# Mutating a nanobody against DNA gyrase subunit A

Target, DNA gyrase subunit A from Nocardioides sp. 616: MRDRDSEISASAQLQLARDELLVVEAVEAAASNAHGVLDVLLTSSDAESAVEALQEQFGLTQIQAHVVMDMQFRRVTQIERRKFRERCEALIERIRDIEAQTHRS

Starting nanobody, numbered sequentially along the chain: QVQLVETGGGLVQPGGSLRLSCTASGFTLSYFSVTWYRQAPGKQRELVAVIIGLNGETNYTDSVRGRFTISRDNTKNMVYLQMNSLKPEDTAVYYCNVPSRDSWGQGTQVTVSS

All structures and binding changes here are computational predictions rather than measurements.

## p.Phe27His

Q: What does p.Phe27His, a more polar ring in the nanobody's CDR1, do to the starting design?

A: Predicted binding is reduced. Neither design is placed reliably on the target, so contacts cannot explain why. The starting design remains the template, the best design so far and the basis of the next variant.

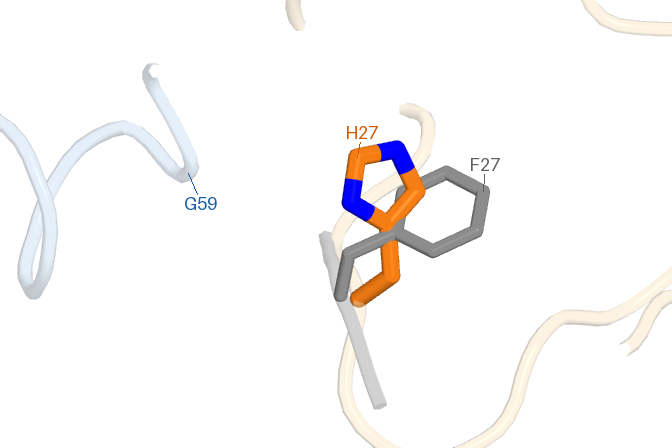
Overlay of p.Phe27His near target Gly59, with the old side chain gray, the new one orange and the target blue. Here and below, any dashes link polar atoms that lie close in one sampled model; a bond that most other predictions lack is treated as absent in the text.

## p.Thr35Ser and p.Asp102Glu

Q: How does p.Thr35Ser in CDR1 fare together with p.Asp102Glu in CDR3?

A: The pair is predicted to be harmful. One mutation removes a methyl group and the other lengthens an acid, but their effects cannot be separated, and the binding geometry is uncertain.

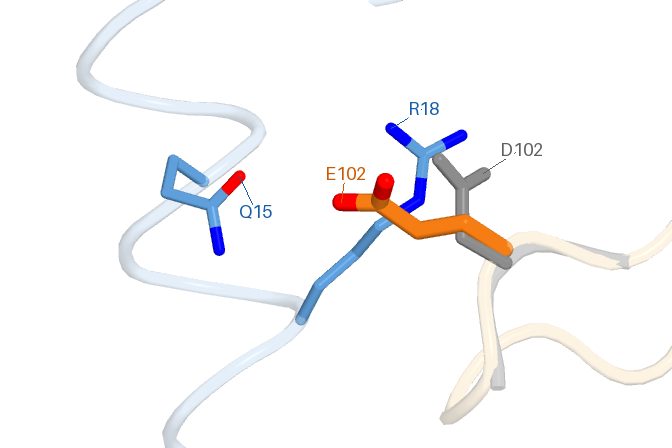
Overlay of p.Asp102Glu with target Gln15 and Arg18.

## p.Ser33Glu

Q: What happens when p.Ser33Glu adds a negative charge to CDR1?

A: Predicted affinity falls. Glutamate needs more room than serine and is costlier to bury, though without a dependable pose either explanation is a guess.

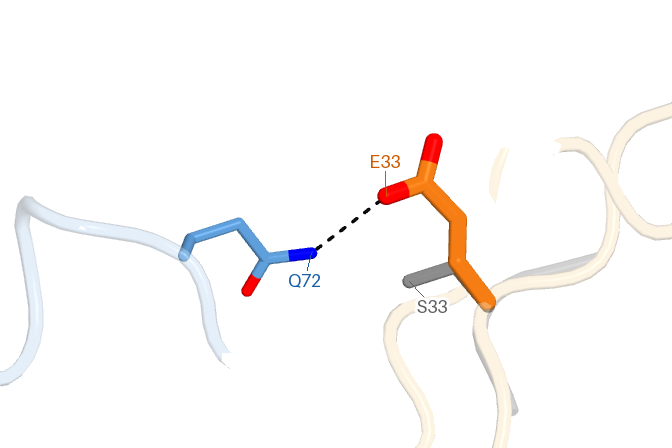
Overlay of p.Ser33Glu beside target Gln72.

## p.Asn55Ser

Q: In CDR2, p.Asn55Ser trades an amide for a smaller hydroxyl. What follows?

A: The modelled interaction gets weaker. No target partner can be assigned to either residue, and the template keeps Asn55.

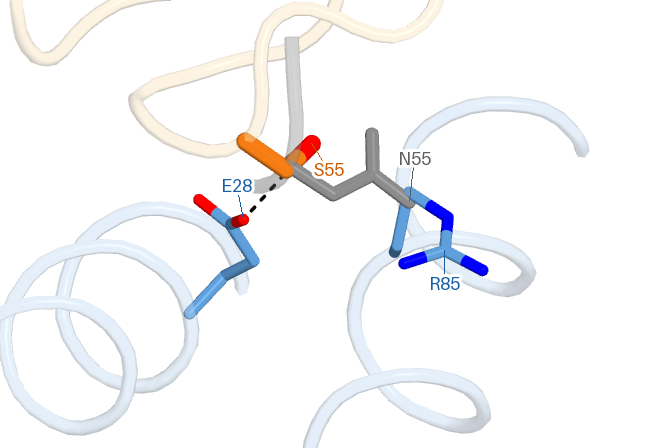
Overlay of p.Asn55Ser with target Glu28 and Arg85.

## p.Arg101Lys

Q: Does it matter if p.Arg101Lys swaps one positive side chain for another in CDR3?

A: Yes, predicted binding is reduced. Lysine keeps the charge but offers fewer hydrogen-bond donors; the uncertain poses cannot show whether that is the cause.

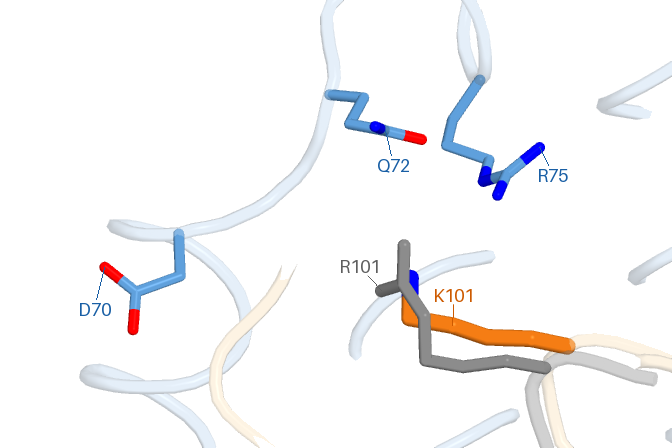
The p.Arg101Lys site with target Asp70, Gln72 and Arg75.

## p.Ile52Phe

Q: What is the effect of p.Ile52Phe in CDR2?

A: It is predicted to be harmful. A broad aromatic ring replaces a branched aliphatic chain and may fit less easily, although no trustworthy contacts confirm this.

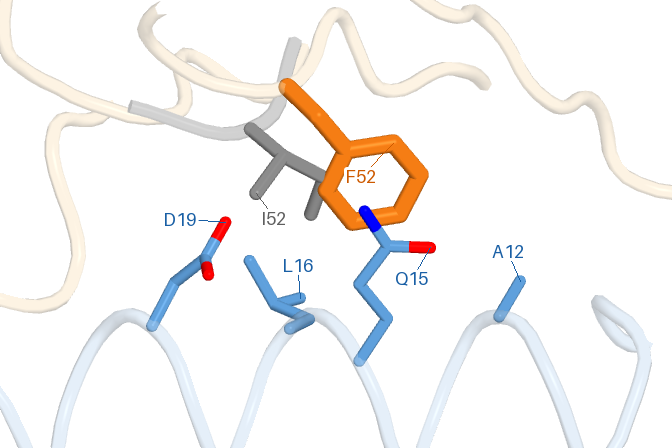
The p.Ile52Phe site with target Ala12, Gln15, Leu16 and Asp19.

## p.Leu54Phe

Q: How does p.Leu54Phe, further along CDR2, turn out?

A: Predicted affinity falls. The side chain stays hydrophobic but grows larger and flatter. Its partners are unresolved, and Leu54 stays.

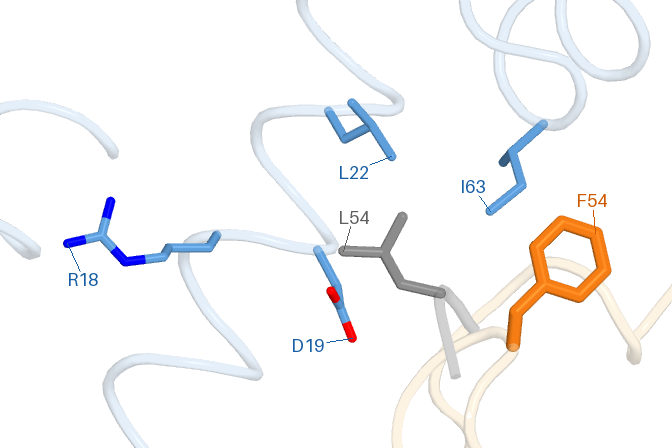
Target Arg18, Asp19, Leu22 and Ile63 around p.Leu54Phe.

## p.Ser33Leu

Q: What if p.Ser33Leu makes this CDR1 position hydrophobic?

A: The modelled interaction weakens. Like glutamate, leucine adds bulk and removes the hydroxyl, suggesting that serine's size or hydrogen bonding matters, though the pose remains unsettled.

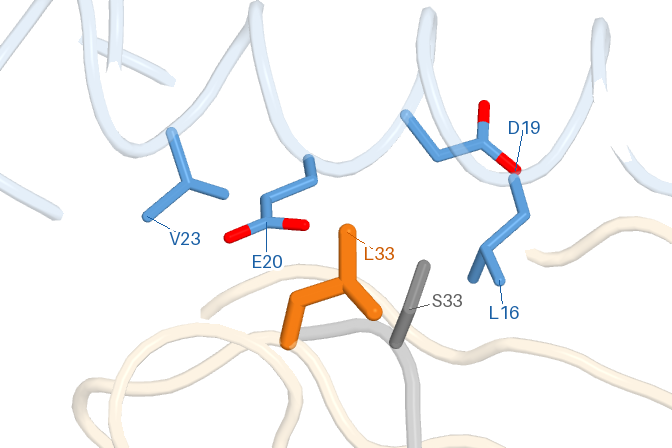
Target Leu16, Asp19, Glu20 and Val23 around p.Ser33Leu.

## p.Tyr31His and p.Ser33Phe

Q: What comes of combining p.Tyr31His and p.Ser33Phe in CDR1?

A: Predicted binding is reduced. One ring shrinks while another replaces a small polar group. The contacts are unreliable, and neither mutation can be blamed alone.

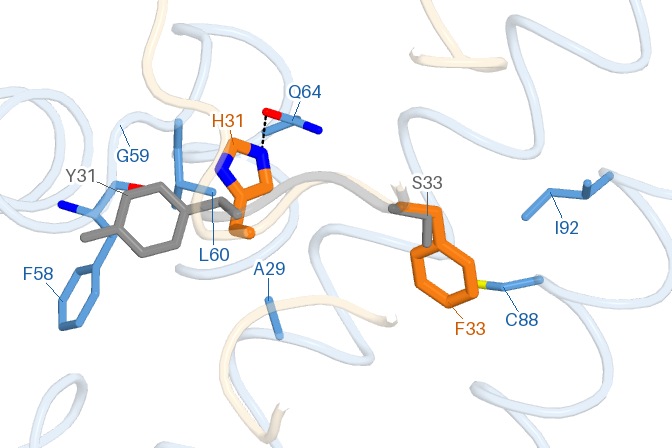
Overlay of p.Tyr31His and p.Ser33Phe with target residues including Phe58, Leu60 and Ile92.

## p.Tyr31Leu

Q: How does CDR1 respond to p.Tyr31Leu?

A: The mutation is predicted to be harmful. Leucine lacks both tyrosine's ring and its hydroxyl, and the placement is too doubtful to show which matters.

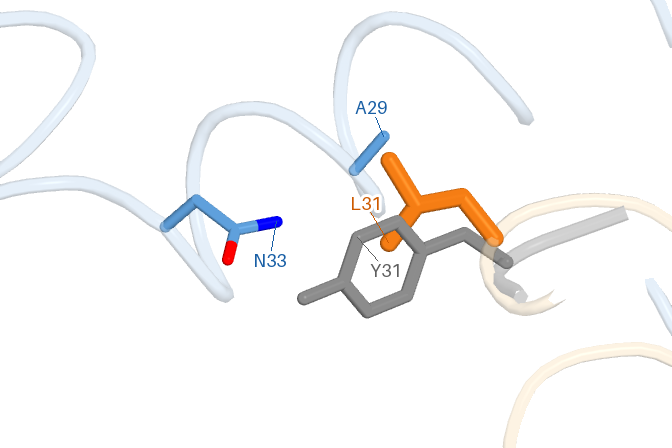
Overlay of p.Tyr31Leu near target Ala29 and Asn33.

## p.Asn59Gln

Q: What does lengthening a CDR2 amide with p.Asn59Gln do?

A: Predicted affinity falls. The same polar group now reaches one methylene further, but no credible interface is available to explain the loss.

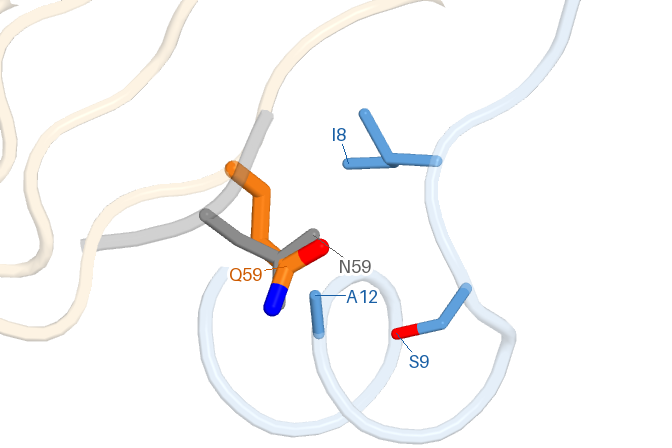
The p.Asn59Gln site with target Ile8, Ser9 and Ala12.

## p.Tyr31Trp

Q: And if p.Tyr31Trp enlarges this aromatic side chain in CDR1?

A: The modelled interaction gets weaker. Poses are again uncertain, but every replacement tried here removes tyrosine's phenol group, which may be useful. The template is still the starting design.

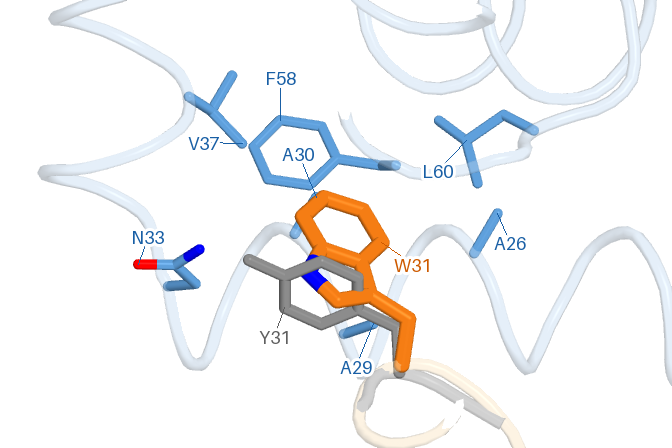
Overlay of p.Tyr31Trp with target residues including Ala29, Val37, Phe58 and Leu60.

## p.Arg101Leu

Q: What happens when p.Arg101Leu replaces a CDR3 charge with a hydrophobic side chain?

A: Predicted affinity rises sharply, and this variant becomes the template. The nanobody now adopts a credible pose, in which Leu101 only grazes target Val23 and Arg87.

Such light contact hardly explains so large a gain. More plausibly, a positive charge is unwelcome near target Arg87, which would also explain why lysine offers no rescue.

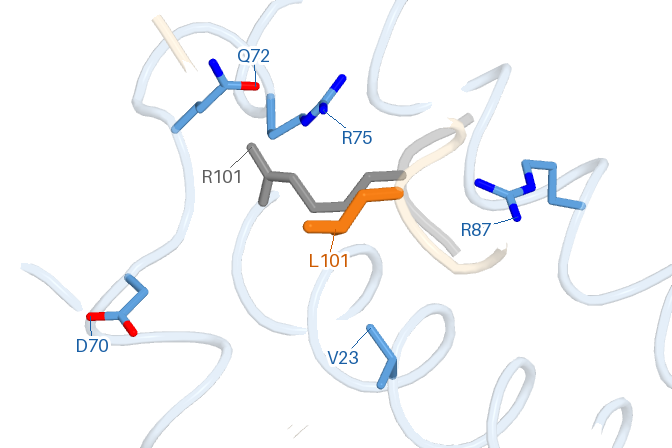
Target Val23, Asp70, Gln72, Arg75 and Arg87 around p.Arg101Leu.

## p.Ile52Asn and p.Pro99Glu

Q: With Leu101 in place, how do p.Ile52Asn in CDR2 and p.Pro99Glu in CDR3 fare?

A: Predicted binding is greatly improved, and both mutations enter the template. Ile52 lies against target Gln15, Leu16 and Asp19. The similarly sized Asn52 keeps the Leu16 and Asp19 contacts and adds a hydrogen bond to Asp19. Where Pro99 makes a backbone hydrogen bond to target Arg87, Glu99 forms salt bridges with target Arg4 and Arg94.

The pose also shifts. Nanobody Tyr31 leaves target His66, settles against Val23 and Val67, and hydrogen-bonds to Asp70, while nanobody Phe32 loses contact with target Val67. Better polar pairing probably contributes, but neither mutation can take the credit alone.

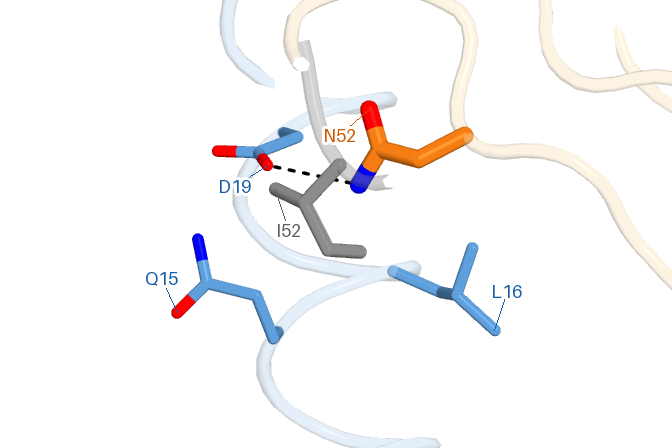
The p.Ile52Asn site with target Gln15, Leu16 and Asp19.

## p.Asn55Ser alongside Asn52

Q: What does p.Asn55Ser do in this altered CDR2?

A: It is predicted to be harmful here too, so Asn55 stays. Asparagine brushes target Gln15 and Asp19, whereas serine reaches only Asp19. The shorter reach may matter, though such faint contacts are weak evidence.

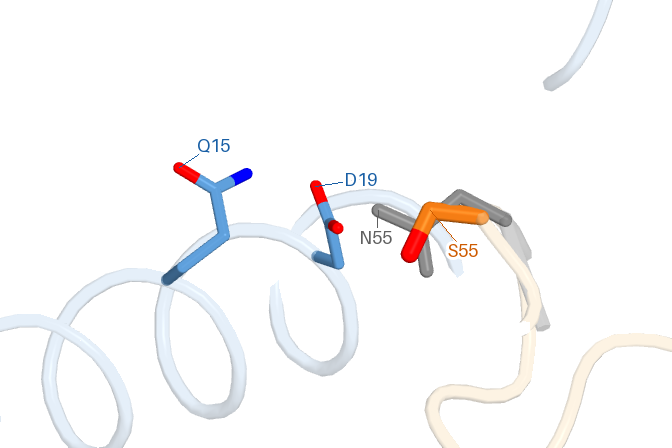
Target Gln15 and Asp19 beside p.Asn55Ser.

## p.Glu57Leu

Q: What results when p.Glu57Leu removes an acid from CDR2?

A: Predicted affinity falls, and the template keeps Glu57. Glutamate lightly touches target Gln15, while leucine finds no lasting partner. A hydrophobic group at this edge may simply be left facing water.

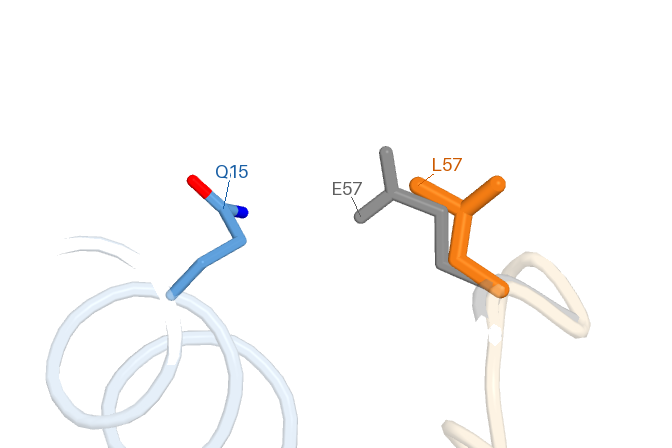
The p.Glu57Leu site with target Gln15.

## p.Phe27His alongside Asn52, Glu99 and Leu101

Q: How does p.Phe27His in CDR1 behave on the current template?

A: The modelled interaction gets stronger, and the mutation is kept. Phe27 merely skims target Gln72 and Arg75. His27 hydrogen-bonds to target Arg74 and Arg75 and rests against Arg74. Elsewhere, nanobody Thr28 gains contact with target Gln72, while Leu101 loses a contact it makes with target Phe84 in the template.

Neutral histidine can accept a hydrogen bond through its ring, which probably suits this arginine-rich patch. The same mutation lowers predicted affinity in the starting design, so its benefit seems to depend on the other mutations positioning the loop.

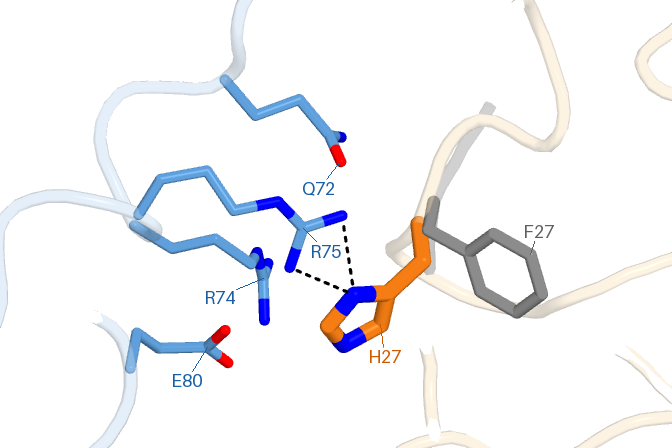
Target Gln72, Arg74, Arg75 and Glu80 around p.Phe27His.

## p.Phe27His, p.Ile52Asn, p.Pro99Glu and p.Arg101Leu together

The best design carries these four mutations, with a confidently modelled interface and far better predicted binding than the start.

Its sequence: QVQLVETGGGLVQPGGSLRLSCTASGHTLSYFSVTWYRQAPGKQRELVAVINGLNGETNYTDSVRGRFTISRDNTKNMVYLQMNSLKPEDTAVYYCNVESLDSWGQGTQVTVSS

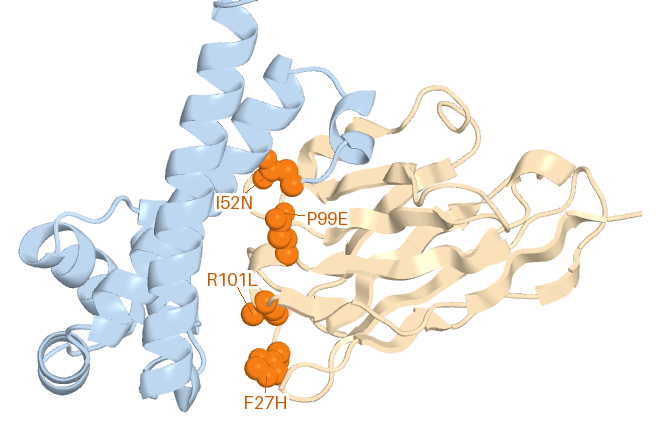
The final complex, with the target pale blue, the nanobody pale orange and the mutated side chains as orange spheres.

## What the predictions favor

The predictions favor hydrophobic contact with the target's helices, together with polar partners for the charges nearby. Nanobody Tyr31, Phe32 and Leu54 converge on target Val23. Tyr31 also meets target Val67 and hydrogen-bonds to Asp70, a role suited to a ring bearing a hydroxyl. Phe32 reaches target Phe84, Leu54 fits against target Asp19, Leu22 and Ile63, and Val50 covers target Leu16.

Compact polar residues suit the target's acids: Asn52 hydrogen-bonds to target Asp19, and Ser33 and Ser100 to target Glu20. Its arginines favor acceptors and negative charge. His27 engages target Arg74 and Arg75, while the neighboring Gly26 and Thr28 backbones bond to target Gln72. Glu99 pairs with target Arg87 in the final model, so its charge may matter more than its exact partner. An uncharged leucine is favored at nanobody position 101.

On the nanobody, the predictions argue against positive charge at 101, bulk at 33, phenylalanine at 52 or 54, replacing Tyr31, serine at 55 and leucine at 57. Most of these warnings come from uncertain poses and, as p.Phe27His shows, may not hold on another template.